Engineering a Nanobody Against the CRISPR-Associated Protein Csx16

A glutamate on one helix of Csx16, a CRISPR-associated protein from Piscirickettsiaceae, formed the focus of this binding site, with a nanobody loop turning its backbone toward it. All structures and binding outcomes described here came from computer prediction rather than measurement.

Target sequence: MSTLLVTRHVGTIDWLERQGFRVEKVLQHLDIDSVLTGDKVVGNLPIQLAAEVCEKGGRYFHLEVAVPFEYRGKELSAELLDEFNAQISEFKITRVVDGA

Starting nanobody: QVQLQESGGGLVQPGGSLRLSCAASGSLSSIVLMGWYRQAPGKQREQVATIFRYGFIVYADSVKGRFTISRDNAKNTVYLQMNSLKPEDTAVYYCNALSYGRGGGIVESWGQGTQVTVSS

In silico complex, binder last:
């Protein structure tokens, strides 16, 4: 079982290491077919893809951060992520129409 | 920009040892992780070992206990000590780094590769 970080931003890699979150693989794109039961997936996935992670028995962790408007499109260093009170939260996401 | 140069590959008998080196140059302060991948003929490239900026280390299960990654920050060089080598370790070994790009994106850098051959 692996802990996968799905990100296109290197500041997230640094920030997670500084939080003590043990990332084992860094991916810019998640191949959902490669997710195994027990894997941890960290990122900002579209909700339908996060639901697929959970359906496969994986655990989804979402990076929560409120980025001020003047920083949109700019590089977010680990220091800025701390300044913006970034947090990691686990979500269990289920598609309701499939869960009848 | 980061440039990576591998060295230390070669031919070795089963049970032997090799030490790979990867020297980094260029925009070194931007690197967040360095590591080693390998690719055997007809197989996909696979992660072998990774060392992160603040010292976290990851190994592939197939090499745990036999390989050791280390870093010399003064020389900007990452090493892979490979002990108890097996024919299954035969591959081209590539050094890899992830670093900050413009706009906060990920820049991925690769060395040219160094051949490791384990055979009797």
């Amino acid at each position: 079982m692996s802990t996968l970080l799905v990100t296109r931003h290197v500041g997230t890699i640094d920030w997670l290491e500084r939080q003590g979150f043990r990332v084992e693989k860094v991916l810019q794109h998640l191949d959902i077919d490669s997710v195994l039961t027990g894997d941890k997936v960290v990122g900002n996935l579209p909700i339908q893809l996060a639901a697929e992670v959970c359906e496969k028995g994986g655990r989804y962790f979402h990076l929560e951060v409120a980025v001020p408007f003047e920083y949109r499109g700019k590089e977010l260093s680990a220091e800025l992520l701390d300044e913006f009170n970034a947090q990691i939260s686990e979500f269990k996401i289920t598609r309701v129409v499939d869960g009848a | 920009q980061v440039q990576l140069q591998e060295s230390g590959g070669g031919l070795v008998q089963p049970g032997g040892s090799l030490r790979l080196s990867c020297a980094a140059s260029g925009s070194l302060s931007s690197i967040v992780l360095m590591g080693w991948y390998r690719q055997a003929p007809g197989k996909q490239r696979e992660q072998v070992a990774t060392i992160f900026r603040y010292g976290f280390i990851v190994y592939a299960d197939s090499v745990k206990g036999r390989f050791t990654i280390s870093r010399d920050n003064a020389k900007n060089t990452v090493y892979l000590q490979m002990n108890s080598l097996k024919p299954e370790d035969t591959a081209v070994y590539y050094c890899n780094a992830l670093s900050y790009g413009r706009g906060g994106g990920i820049v991925e850098s690769w060395g040219q590769g160094t051949q490791v051959t384990v055979s009797s």

Residues are numbered sequentially along each chain, not by an antibody scheme. The glutamate, target Glu17, formed hydrogen bonds with the backbone of binder residues 53 to 56 in CDR2. It shared its helix with Val10, Ile13, Asp14 and Arg18, and was followed by a loop containing Arg22, Val23 and Glu24 and a strand containing Val26. Each step tested a substitution in the binder against the current lead, initially the starting nanobody.

The first step, Tyr54→Gln, replaced a CDR2 ring lying against target Asp14, Glu17 and Arg18. Predicted affinity fell sharply, and no reliable binding arrangement emerged. Flexible glutamine probably could not cover these charged side chains as a flat ring did.

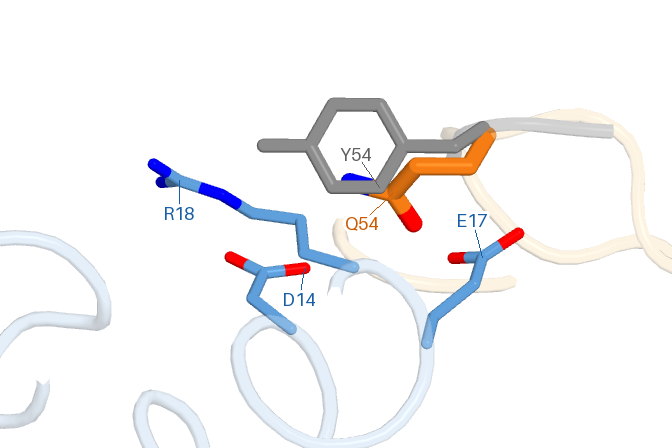
Tyr54→Gln overlaid on the earlier pose near Asp14, Glu17 and Arg18, with the old side chain gray, the new one orange and target residues blue. These views use one predicted model apiece and draw its polar contacts as dashes; the text goes by what most predictions agree on, which may be fewer bonds.

Gly101→Arg added a charge in CDR3, where glycine only grazed target Glu75. The variant came out behind in the prediction. Arginine found no stable partner, and binder Gly104 lost its backbone hydrogen bond to target Val10, suggesting a disturbed loop.

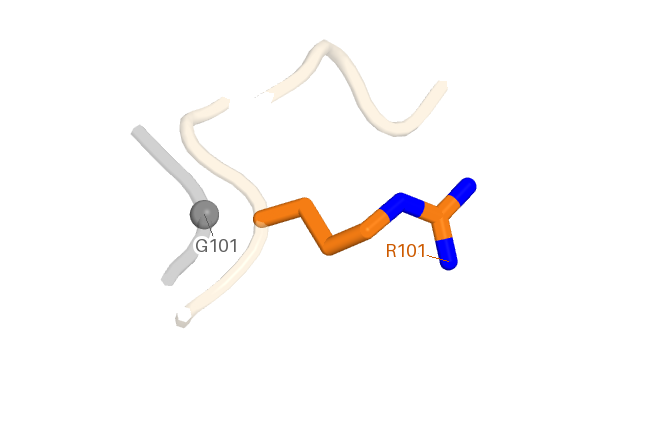
Gly101→Arg, with no target residue near enough to draw.

Phe52→Leu altered a CDR2 residue nestled against target Ile13, Glu17 and Val23. Predicted binding was greatly reduced, leaving the nanobody's placement uncertain. Although hydrophobic, leucine may have been too small for this patch.

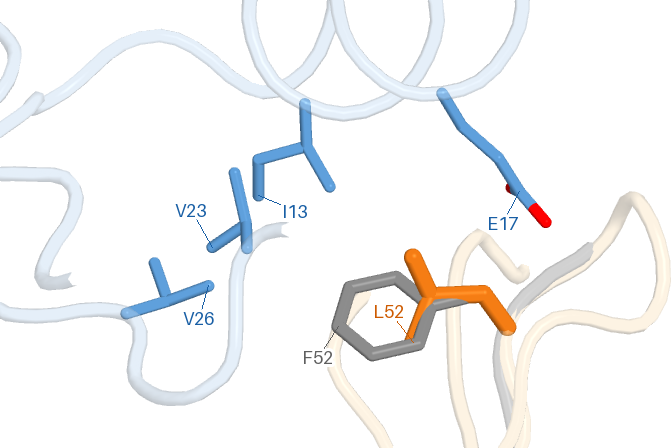
Phe52→Leu overlaid on the earlier pose near target Ile13, Glu17, Val23 and Val26.

Phe56→Trp enlarged a CDR2 ring resting on target Glu17 and Arg22. The modelled interface improved, and this variant became the current lead. Tryptophan kept the existing contacts and added a hydrogen bond to the backbone of target Val23. Its ring NH, which phenylalanine lacks, plausibly contributed without introducing a charge.

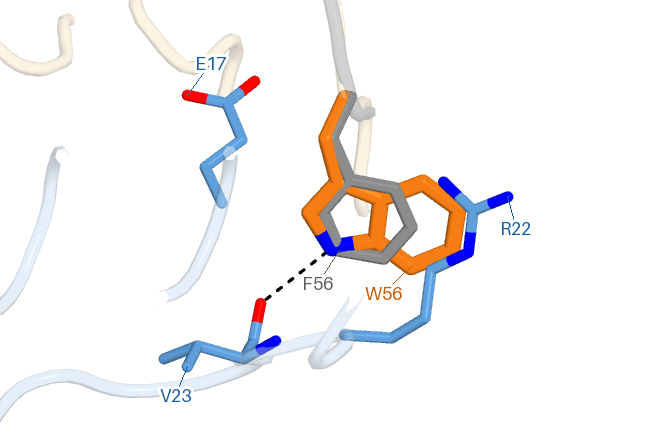
Phe56→Trp beside target Glu17, Arg22 and Val23.

Trp56→Arg then placed a positive charge among the same three target residues. Predicted affinity dropped steeply. Arginine formed a salt bridge with Glu17 and still bonded to Val23, but lay close to the like-charged Arg22. The backbone bond from position 56 to Glu17 disappeared, and binder Phe52 and Arg53 also lost contacts, so repulsion may have unsettled the loop.

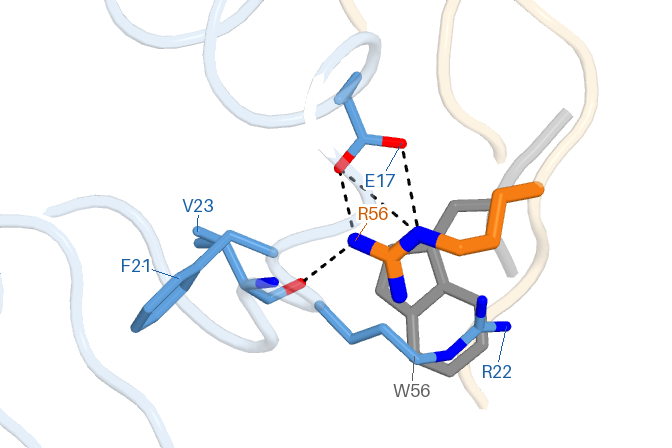
Trp56→Arg beside target Glu17, Phe21, Arg22 and Val23.

Ile106→Val shortened a CDR3 side chain touching target Thr7, Arg8, His9, Val10 and Gln28, at a position whose backbone bonded to Arg8. This was predicted to destabilize the complex. Valine lost Thr7, Gln28 and the backbone bond, while binder Phe52 lost contact with target Val23. Isoleucine's extra carbon apparently helped seat the loop.

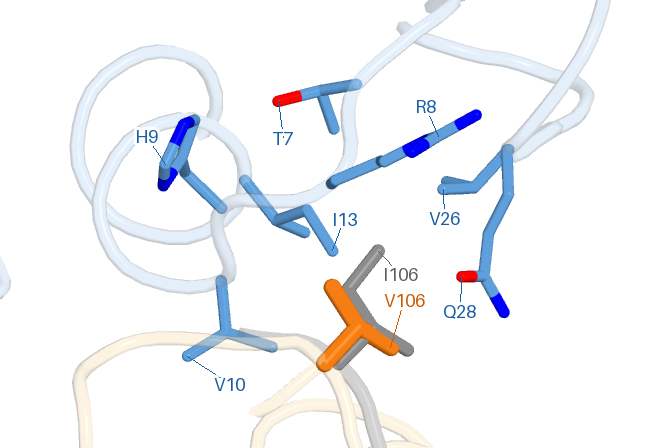
Ile106→Val among target Thr7, Arg8, His9, Val10 and Gln28.

Val32→Ala trimmed a CDR1 residue pressed against target Val10, Ile13 and Asp14. Predicted affinity rose, and the substitution joined Trp56 in the current lead. Alanine only brushed those three residues, so the contacts did not explain the gain, although relief of crowding against the helix was possible.

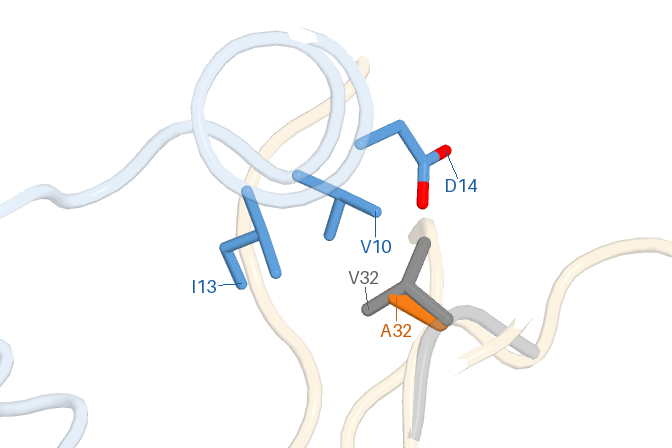
Val32→Ala facing target Val10, Ile13 and Asp14.

Trp56→Thr exchanged the ring touching target Glu17, Arg22 and Val23 for a small polar group. Predicted binding was essentially unchanged, and tryptophan was kept. Threonine retained the backbone bond to Glu17 and added another hydrogen bond to it, while binder Ile57 gained a backbone bond to Arg22. These seemingly offset the contacts lost with the ring.

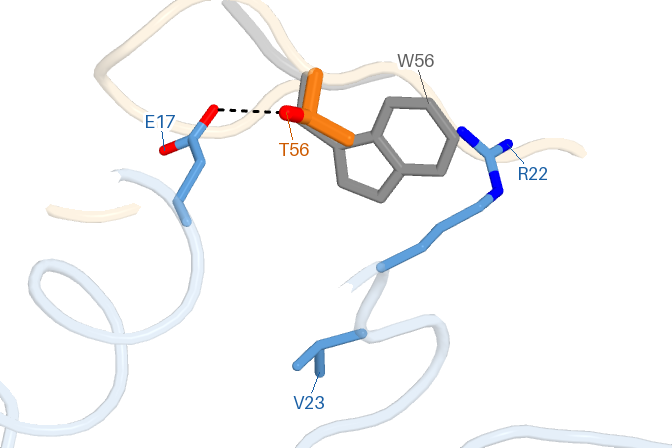
Trp56→Thr beside target Glu17, Arg22 and Val23.

Leu33→Phe enlarged a CDR1 residue in faint contact with target Ile13 and Val26. The modelled interface deteriorated severely, and no dependable complex was obtained. The space may have been too tight for a rigid ring.

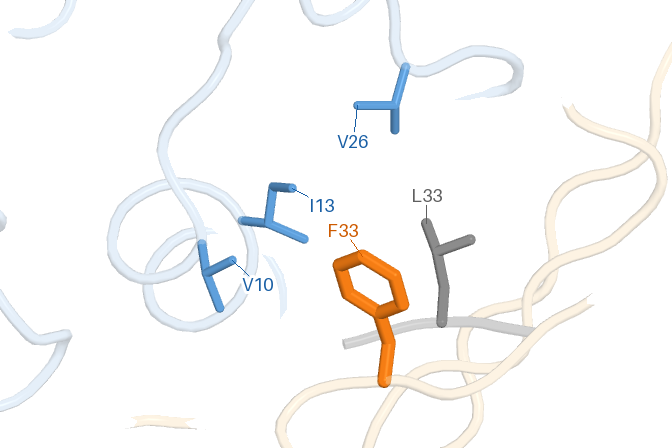
Leu33→Phe near target Val10, Ile13 and Val26.

Phe52→Ser put a small hydroxyl-bearing side chain where the ring met target Ile13, Glu17 and Val23. The variant finished far behind in the prediction, without a convincing binding mode. Serine would presumably leave the largely nonpolar patch uncovered.

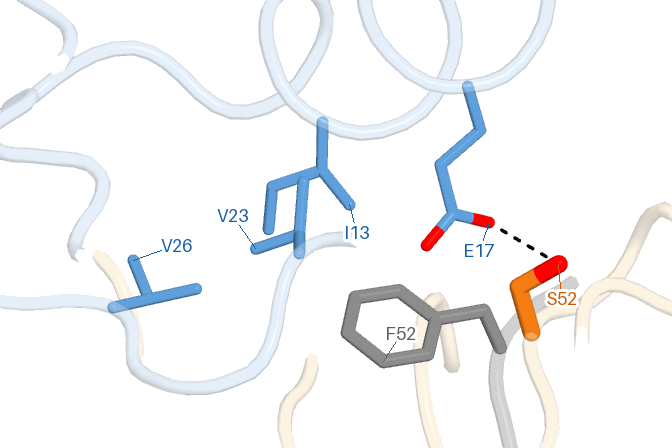
Phe52→Ser near target Ile13, Glu17, Val23 and Val26.

Trp56→Glu introduced a negative charge where tryptophan contacted target Glu17, Arg22 and Val23. Predicted affinity fell. Glutamate formed a salt bridge with Arg22, and binder Ala32 and Ile57 gained contacts, but the Val23 bond vanished and the new acid lay against Glu17. With opposite charges flanking this position, either sign probably met some repulsion.

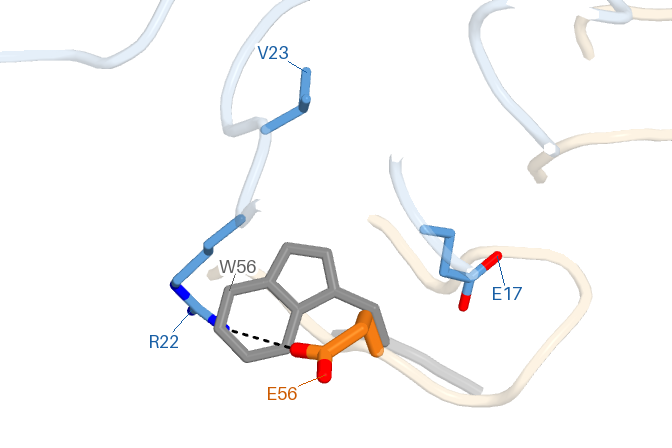
Trp56→Glu beside target Glu17, Arg22 and Val23.

Gly104→Ser modified a CDR3 position that, in the current lead, only skimmed target Arg8, His9, Val10 and Glu75. Predicted binding stayed about level, and glycine remained. Serine lightly touched His9 and Glu75, consistent with a peripheral position.

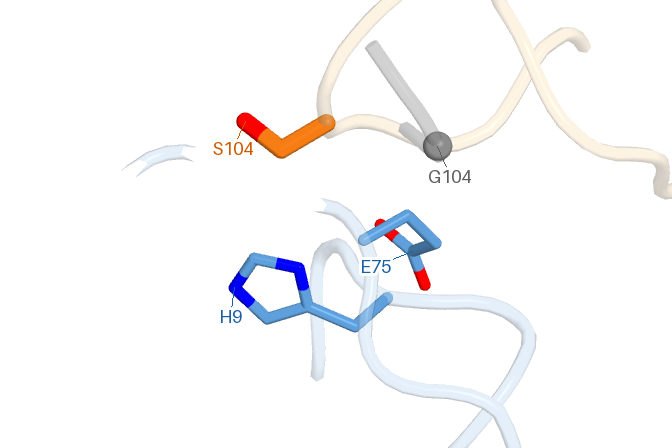
Gly104→Ser near target His9 and Glu75.

Phe52→Ile offered target Ile13, Glu17 and Val23 a branched hydrophobic side chain in place of the ring. Predicted affinity fell heavily, and the nanobody could not be placed reliably. Together with leucine and serine, this suggested that phenylalanine's size and flatness mattered beyond hydrophobicity alone.

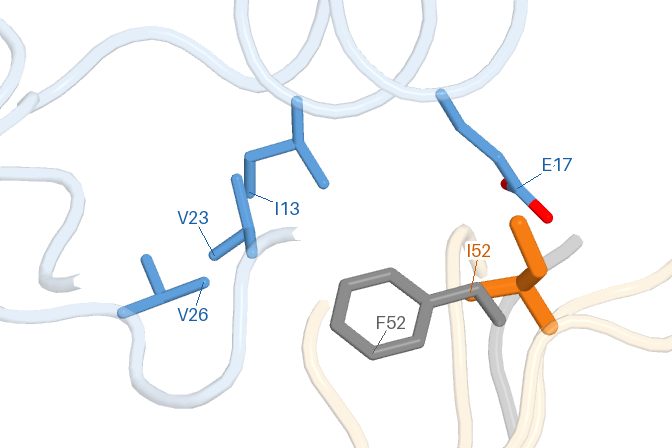
Phe52→Ile overlaid on the earlier pose near target Ile13, Glu17, Val23 and Val26.

Tyr54→Val replaced the ring spanning target Asp14, Glu17 and Arg18, which by now also hydrogen-bonded to Arg18. The substitution was predicted to destabilize the complex greatly, and no clear docking arrangement remained. Like glutamine, valine probably lacked the broad face needed here.

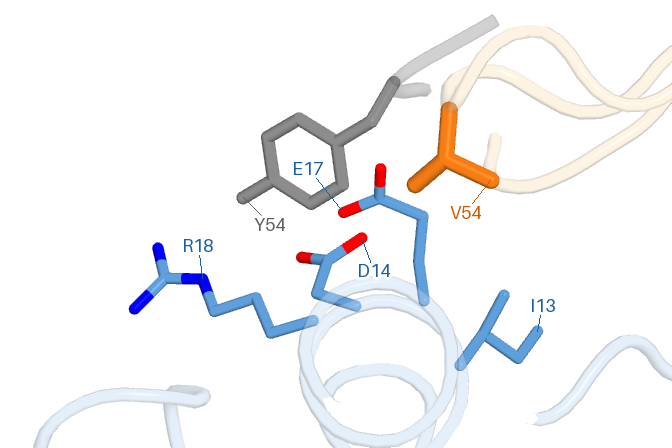
Tyr54→Val near target Ile13, Asp14, Glu17 and Arg18.

Leu33→Tyr placed a polar aromatic group where leucine lightly met target Ile13 and Val26. Predicted binding was drastically reduced, with no trustworthy model of the complex. The matching result with phenylalanine pointed to ring bulk rather than the hydroxyl.

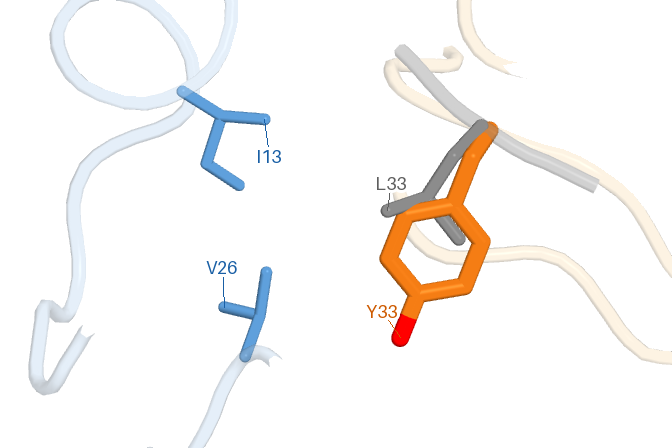
Leu33→Tyr near target Ile13 and Val26.

Trp56→Arg was tested again, now alongside binder Ala32, replacing the ring against target Glu17, Arg22 and Val23. The modelled interface deteriorated. Arginine again paired with Glu17 and approached Arg22, while binder Arg53, Tyr54 and position 56 lost their backbone bonds to Glu17. One salt bridge apparently could not repay that disruption.

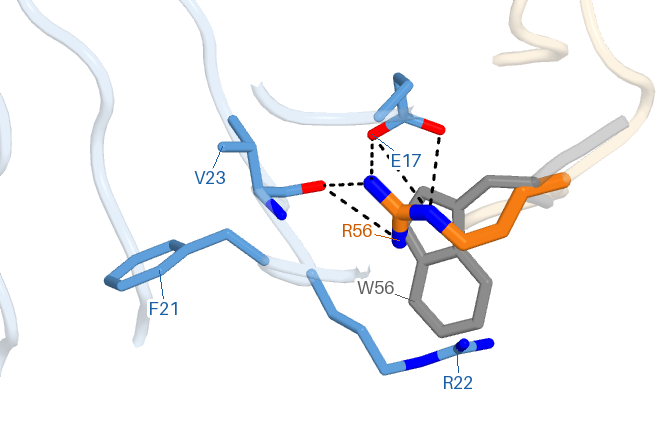
Trp56→Arg in the Ala32 background, beside target Glu17, Phe21, Arg22 and Val23.

Gly104→Arg installed a long, charged side chain where glycine grazed target Arg8, His9, Val10 and Glu75. The prediction showed little difference, and the current lead stood. Arginine made no lasting target contact and probably faced solvent.

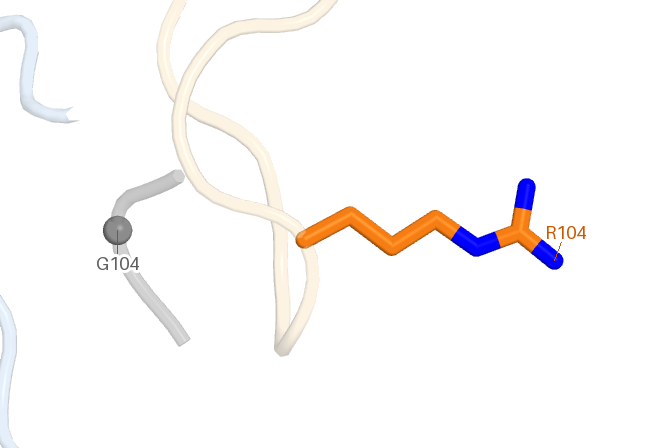
Gly104→Arg with the earlier binder overlaid on the new pose and no target residue near enough to draw.

Tyr100→Ala removed a CDR3 ring that touched target Val10 and hydrogen-bonded to Asp14. The variant came out ahead in the prediction and became the current lead. Alanine kept the Val10 contact but lost the hydrogen bond. Binder Ala32 settled against target Ile13, but had also done so in variants that brought no gain, so the contacts left the improvement unexplained.

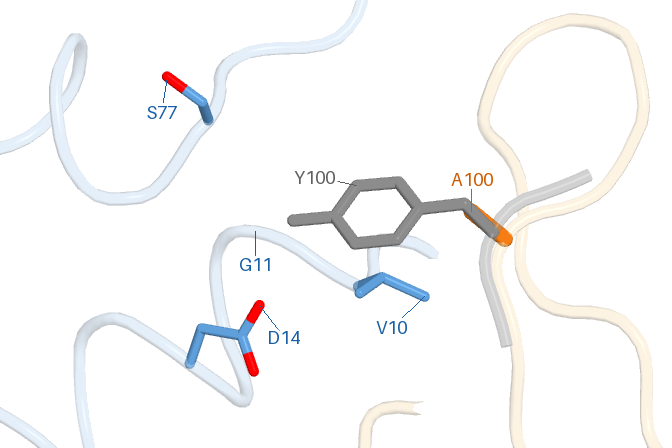
Tyr100→Ala near target Val10, Gly11, Asp14 and Ser77.

The best design overall carried Val32→Ala/Phe56→Trp/Tyr100→Ala. Its predicted binding was much better than that of the starting nanobody, and its interface was modelled with confidence.

Final nanobody: QVQLQESGGGLVQPGGSLRLSCAASGSLSSIALMGWYRQAPGKQREQVATIFRYGWIVYADSVKGRFTISRDNAKNTVYLQMNSLKPEDTAVYYCNALSAGRGGGIVESWGQGTQVTVSS

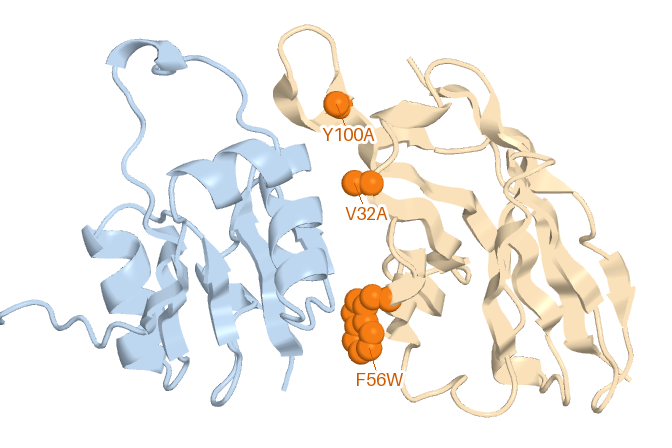
The final complex, with the target pale blue, the binder pale orange and the substituted side chains as orange spheres.

For this target, the predictions favored a CDR2 backbone hydrogen-bonded to Glu17 and supported by two rings: binder Phe52 over target Ile13, Val23 and Val26, and binder Tyr54 across target Asp14, Glu17 and Arg18. Position 56 was best served by a neutral hydrogen-bond donor, either tryptophan or threonine. Isoleucine at 106 was preferred to valine against target residues 7 to 9 and Gln28, and small alanines at 32 and 100 suited the helix around Ile13 and Val10. Position 104 tolerated both substitutions without benefit. The final model also retained the salt bridge from binder Arg53 to target Asp14 and the bond from framework Gln47 to the target Glu24 backbone, though neither was tested. The predictions argued against removing the rings at 52 or 54, replacing Leu33 with an aromatic residue, placing either charge at 56, or introducing arginine at 101.